The target is a plasmid pRiA4b Orf3-like domain-containing protein from Betaproteobacteria.

Here is its sequence: MATSVNSVFVFKVALKHQKRIWRKIAIRGDQTLATLHNAIFVAFDRDDHHLYSFYFSSRPTSTSRNRLAGALRYGCPYSETDDRADITRVDSLPLNLKGRFEYLFDYGDEWWHEITLEEIHPPQKDVKYPLVIASGGDSPAQYPDAEDF

And here is the minibinder we start from: MLEQFDRKARILIPSALRRAEKFEDPELRREFERRLEGATSEEAEALAREFAFEADRRYARRLAAQ

Every structure and binding outcome we discuss is a computer prediction, and none has been measured.

We begin with Ile13→Phe, in the binder's first helix, and this variant's predicted affinity sinks below that of the starting design, our running best. Ile13 has no lasting contact with the target, and with phenylalanine the binder cannot be placed reliably. The contacts don't explain the loss, though a bulky ring might disturb the binder's own packing.

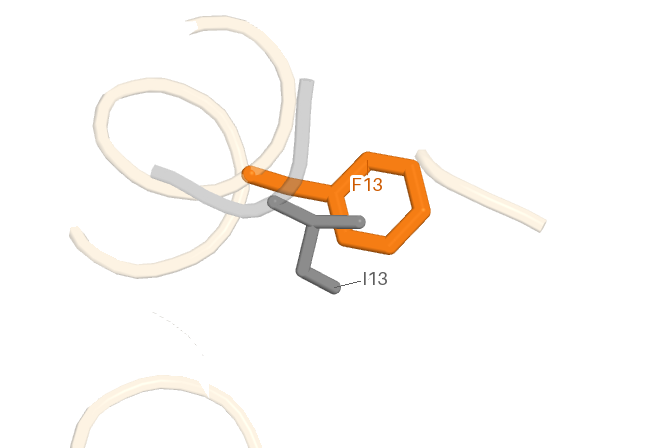
Ile13→Phe has no target residue near enough to draw; in these close-ups the old side chain is gray, the new one orange and target residues blue. These views use one predicted model apiece and draw its polar contacts as dashes; the text counts only contacts that most of the models share.

With Arg19→Tyr in place, further along that helix, modelled binding is weaker than for the running best. Arg19 forms salt bridges with the target's Asp106 and Asp109 and rests against its Gly108. The tyrosine variant has no trustworthy pose, but we can infer that this acidic loop misses the positive charge.

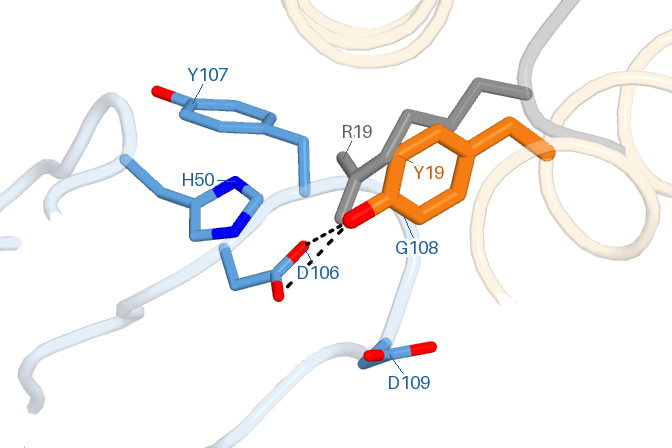
Arg19→Tyr is shown with target His50, Asp106, Gly108 and Asp109.

Once Ser15→Tyr is in the sequence, affinity is predicted to be lower. This first-helix serine only grazes the target's Asp109 and Tyr143, and with tyrosine the binding arrangement becomes uncertain. Perhaps there is too little room here for a large ring.

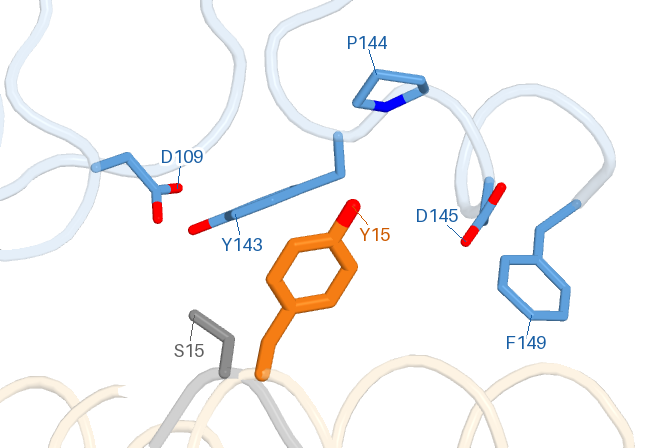
Ser15→Tyr appears with target Asp109, Tyr143, Pro144 and Asp145.

Given Arg7→Glu, early in the first helix, the variant is expected to roughly equal the running best in binding. Neither side chain holds a steady contact with the target, which may be why reversing the charge matters so little in this design. We keep the arginine.

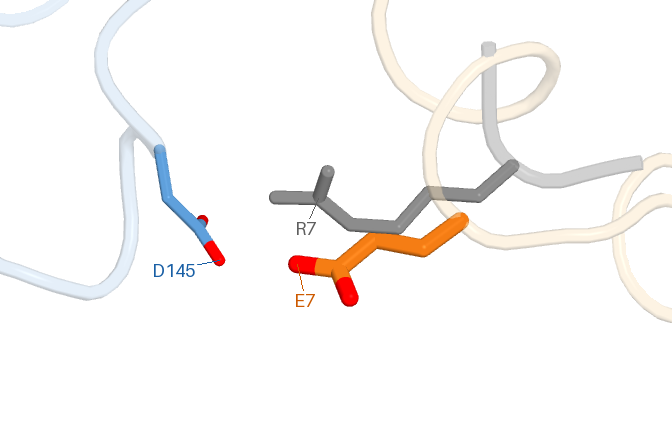
Arg7→Glu is shown with target Asp145.

The Lys22→Gln variant's predicted affinity falls below the running best. Lys22, late in the first helix, makes a salt bridge with target Glu110 and a hydrogen bond to the backbone of target Gly108. Glutamine can donate hydrogen bonds but has no charge, so the missing ion pair is a plausible cause, although the new complex is too uncertain to inspect.

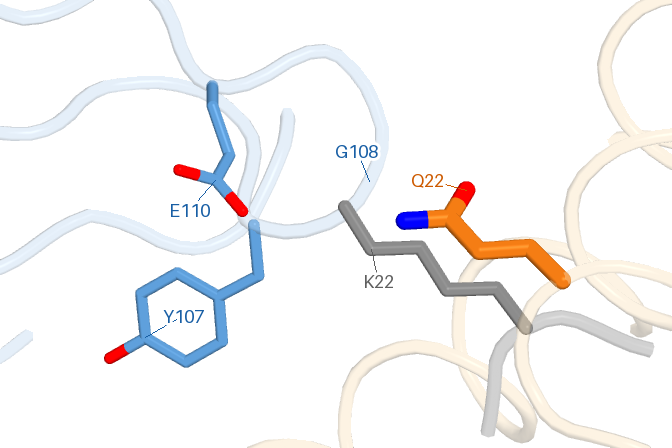
Lys22→Gln appears with target Tyr107, Gly108 and Glu110.

With Lys22→Ile at the same position, computed binding is weaker than for the running best. Isoleucine's side chain can supply neither the salt bridge nor the hydrogen bond, and no convincing pose emerges. A branched hydrocarbon seems a poor partner for this polar patch, and we stay with the starting design.

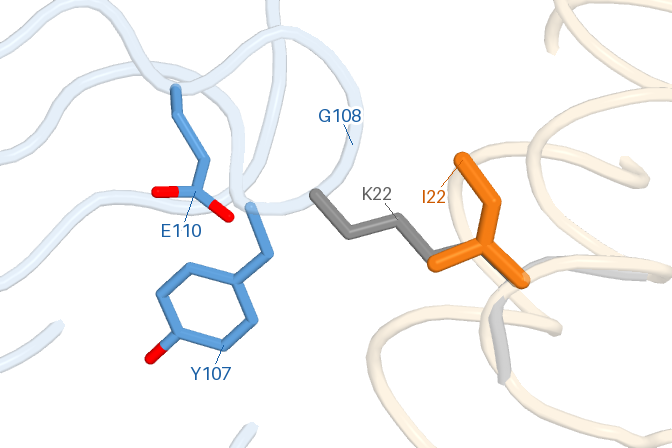
Lys22→Ile is laid onto the earlier design's pose, with target Tyr107, Gly108 and Glu110.

Once Ile11→Arg is in the first helix, affinity is expected to be higher. Isoleucine simply lies against target Tyr143. Arginine keeps that packing, hydrogen-bonds to the same residue's backbone, and reaches target Asp145 for more packing and a salt bridge. Its long stem and charged tip appear to suit an aromatic ring with an acid nearby.

The binder also shifts: its Ser15 now hydrogen-bonds to target Asp109, its Lys22 to the backbone of target Tyr107, and its Tyr59 settles against that same tyrosine. We carry Arg11 forward in the new running best.

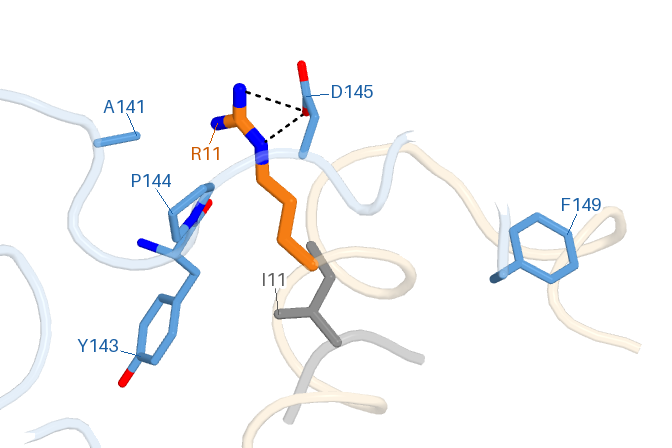
Ile11→Arg is shown with target Tyr143, Pro144, Asp145 and Phe149.

Given Lys22→Arg, the variant is expected to fall short of the running best. Lysine here bonds to the backbone of target Tyr107 and Gly108 while pairing with target Glu110. Arginine preserves the charge, yet leaves the binder's placement in doubt. In this version of the binder, its broader tip may not fit where the lysine does.

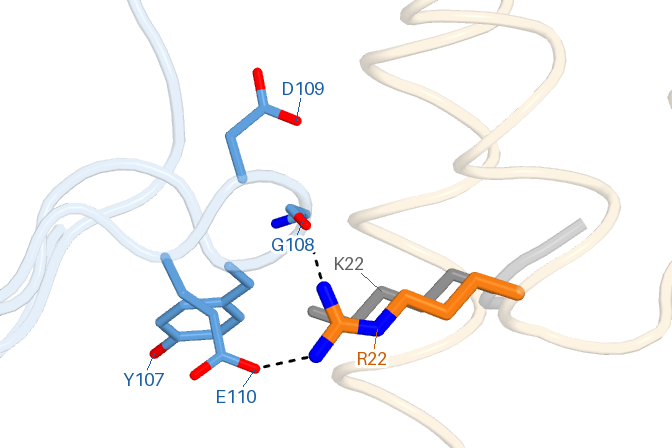
Lys22→Arg appears with the target loop from Tyr107 to Glu110.

Now to the third helix, where the Arg49→Ala variant's predicted affinity sinks far below the running best. Arg49 lies against target Asp48 and forms a salt bridge with it. Alanine has neither the reach nor the charge, and the variant finds no dependable pose, suggesting that this ion pair anchors the helix.

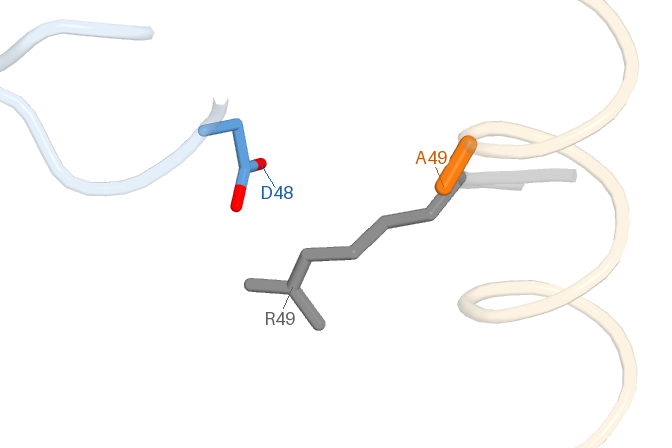
Arg49→Ala is shown with target Asp48.

With Ala64→Glu near the end of that helix, modelled binding is weaker than for the running best. Alanine sits against target Glu80; glutamate does too, but brings two negative charges together. The binder shifts, its Tyr59 leaving target Tyr107 and its Ala60 leaving target Tyr78. Repulsion is the likely cause, and Ala64 stays.

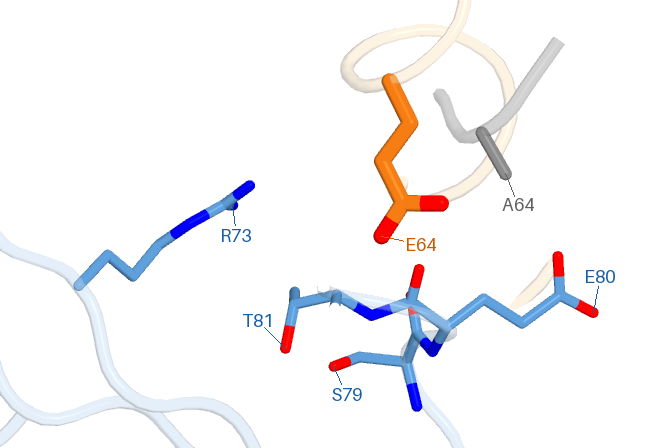
Ala64→Glu appears with target Arg73, Ser79, Glu80 and Thr81.

Once Ala16→Met + Arg19→Lys are in the first helix, affinity is predicted to be much higher. Position 16 has no stable target contact before or after. At position 19, lysine gives up the salt bridge to target Asp109, keeps the contacts with target Asp106 and Gly108, and adds a hydrogen bond to target His50. Meanwhile, binder Asp56 trades its hydrogen bond with that histidine for one to the backbone of target Leu51, and binder Lys22 loses its bond to target Tyr107.

Lysine's compact tip may suit this site, but this design alone cannot separate the two edits. Both go into the running best.

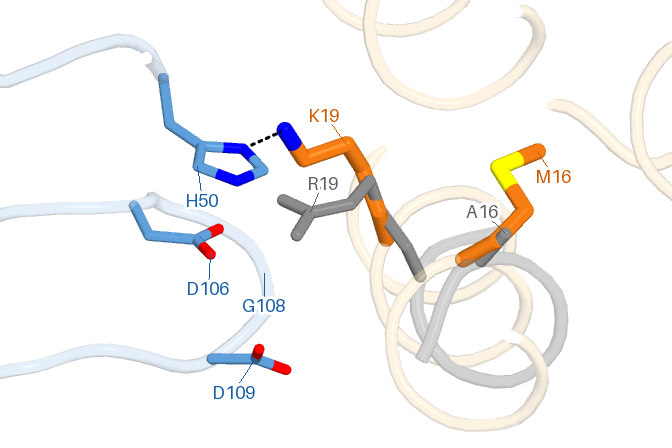
Ala16→Met + Arg19→Lys are shown with target His50, Asp106, Gly108 and Asp109.

Given Leu2→His, in the loop at the binder's beginning, the variant is expected to fall far short of the running best. Neither residue engages the target steadily, so any effect is presumably indirect. Elsewhere, binder Arg18 loses a salt bridge with target Asp109, binder Tyr59 leaves target Tyr107, and binder Asp56 comes close to the like-charged target Asp106. New packing by the binder's Phe23 and Phe53 apparently fails to compensate.

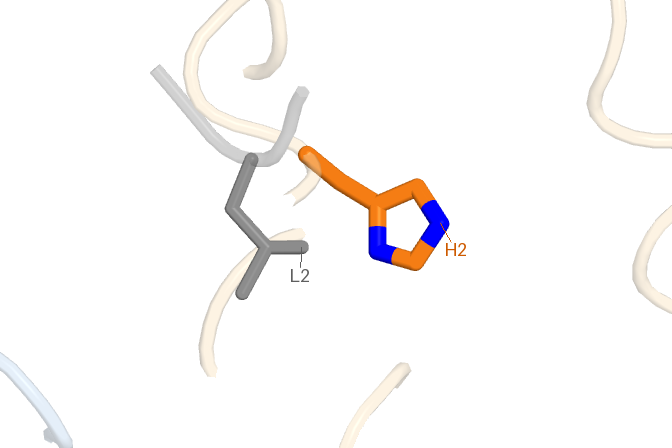
Leu2→His is shown with the old binder laid onto the new pose and no target residue near enough to draw.

The Lys19→Met variant's computed affinity drops far below the running best. Methionine is similarly long and flexible, but lacks the charged amine that bonds to the target's His50 and Asp106, and the complex can no longer be modelled with confidence. As with tyrosine earlier, the position seems to need its positive charge.

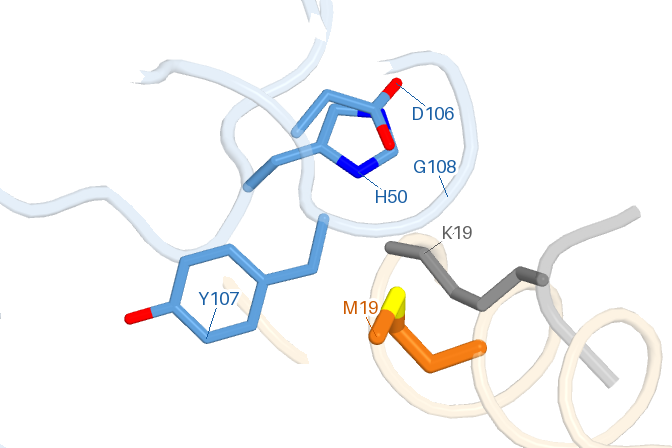
Lys19→Met appears with target His50, Asp106, Tyr107 and Gly108.

With Tyr59→Ser in the third helix, predicted binding is much weaker than for the running best. Tyrosine packs against both Leu51 and Tyr107 of the target, while serine touches only the latter. The pose moves, and the binder's Arg18, Lys22 and Phe23 lose contacts along the target's acidic loop, although binder Lys8 gains a salt bridge to target Asp48 and binder Asp56 returns to target His50. The large ring probably helps seat the whole binder, and we keep it.

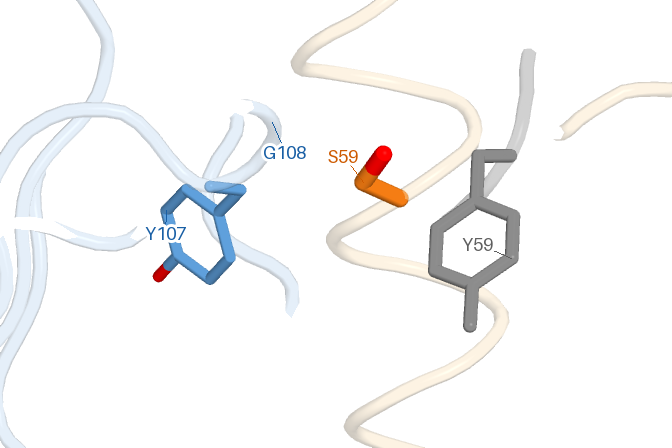
Tyr59→Ser is shown with target Tyr107 and Gly108, the old binder laid onto the new pose.

Once Lys22→Arg is in the current sequence, affinity is expected to be higher. Arginine retains the salt bridge to target Glu110 and the packing against target Gly108, and now lies along that glutamate too. This may outweigh losing the backbone hydrogen bond and approaching the target's positive Arg65.

Notice that the same edit lowers predicted affinity before Met16 and Lys19 arrive. Perhaps a smaller neighbor at position 19, one helical turn away, makes room for it. Arg22 joins the running best.

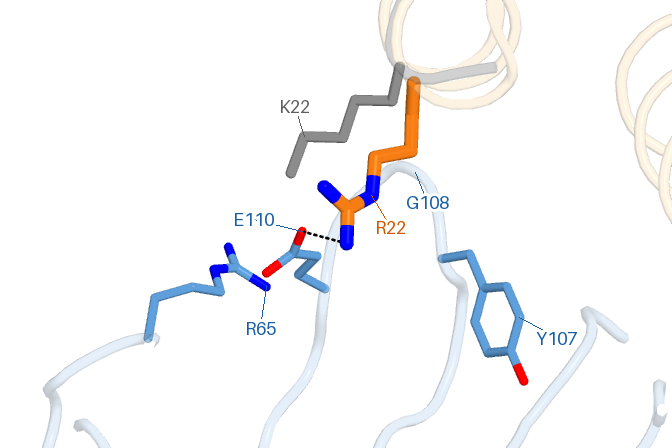
Lys22→Arg appears with target Arg65, Tyr107, Gly108 and Glu110.

Given Lys19→Arg, the variant is expected to fall far short of the running best. Arginine regains the salt bridge to target Asp109 but loses the hydrogen bond to target His50, and binder Asp56 switches from the backbone of target Leu51 back to that histidine. Because Met16 is still present, this design isolates the value of Lys19, at least alongside Arg22. The placement of the charge seems to matter more than an extra salt bridge.

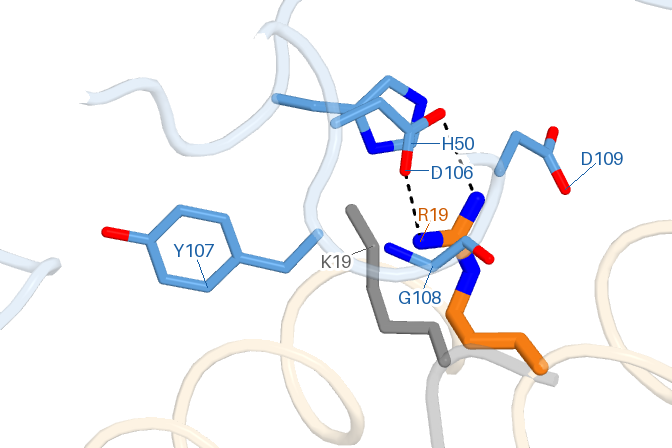
Lys19→Arg is shown with target His50, Asp106, Gly108 and Asp109.

The Arg11→Tyr variant's predicted affinity lands far below the running best. At this stage Arg11 lies along the target's Tyr143, Pro144 and Asp145, whereas tyrosine yields no reliable placement. Taken with the original isoleucine, this suggests that the acidic stretch prefers a flexible, positive side chain to neutral bulk.

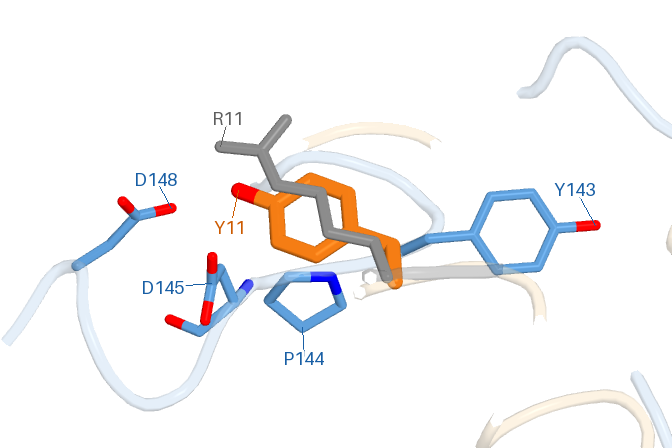
Arg11→Tyr is laid onto the earlier design's pose, with target Tyr143, Pro144, Asp145 and Asp148.

With Phe53→Asn in the third helix, modelled binding is stronger than for the running best. Phe53 packs against the target's His49 and His50 in the starting design, but by now has no persistent contact, and asparagine only brushes target His49. A small polar residue may be easier to accommodate than an idle ring, though the contacts don't really explain the gain. We keep the edit.

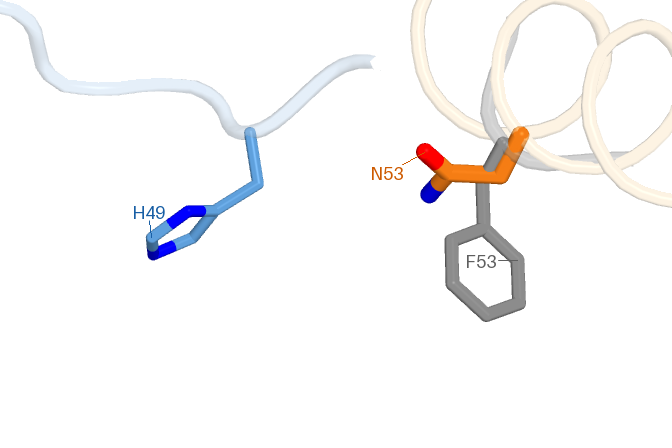
Phe53→Asn appears with target His49.

That gives us the best design overall, carrying Ile11→Arg + Ala16→Met + Arg19→Lys + Lys22→Arg + Phe53→Asn. Its interface is modelled with confidence, and it is predicted to bind far better than the starting design.

Here is its sequence: MLEQFDRKARRLIPSMLRKAERFEDPELRREFERRLEGATSEEAEALAREFANEADRRYARRLAAQ

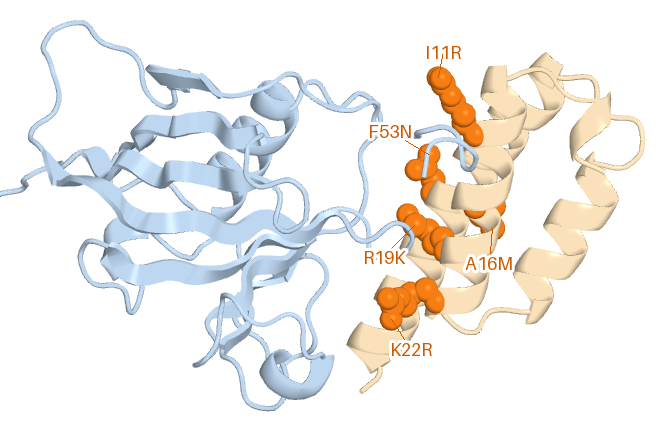
The whole final complex shows the target in pale blue, the binder in pale orange and the side chains that differ from the start as orange spheres.

So what does this target want? The predictions favor a first helix that offers positive charges to the target's acidic loops. The binder's Arg7 and Arg11 meet target Asp145, its Arg18 meets target Asp109, its Lys19 meets target Asp106 and His50, and its Arg22 meets target Glu110. Position 7 tolerates a charge reversal in the starting design, but others are particular: arginine is favored at 11, lysine at 19, and arginine at 22 only in the design that already has Met16 and Lys19. The contribution of Met16 itself remains unknown. Between the charges, the binder's Leu12 and small Ser15 fit against target Tyr143, and its Phe23 against target Tyr107.

On the third helix, the predictions favor Arg49 paired with target Asp48, Asp56 bonded to the backbone of target Leu51, and a large aromatic Tyr59 against target Leu51, Pro77 and Tyr107. The binder's Ala60 and Leu63 extend that packing, while position 53 does better with asparagine than with phenylalanine.

They argue against removing the charge at binder positions 11, 19, 22 or 49, putting bulky rings at 13 or 15, shrinking Tyr59, or placing an acid at 64 beside target Glu80. And they favor leaving the binder's Leu2 alone, a reminder that a residue can matter without steadily touching the target.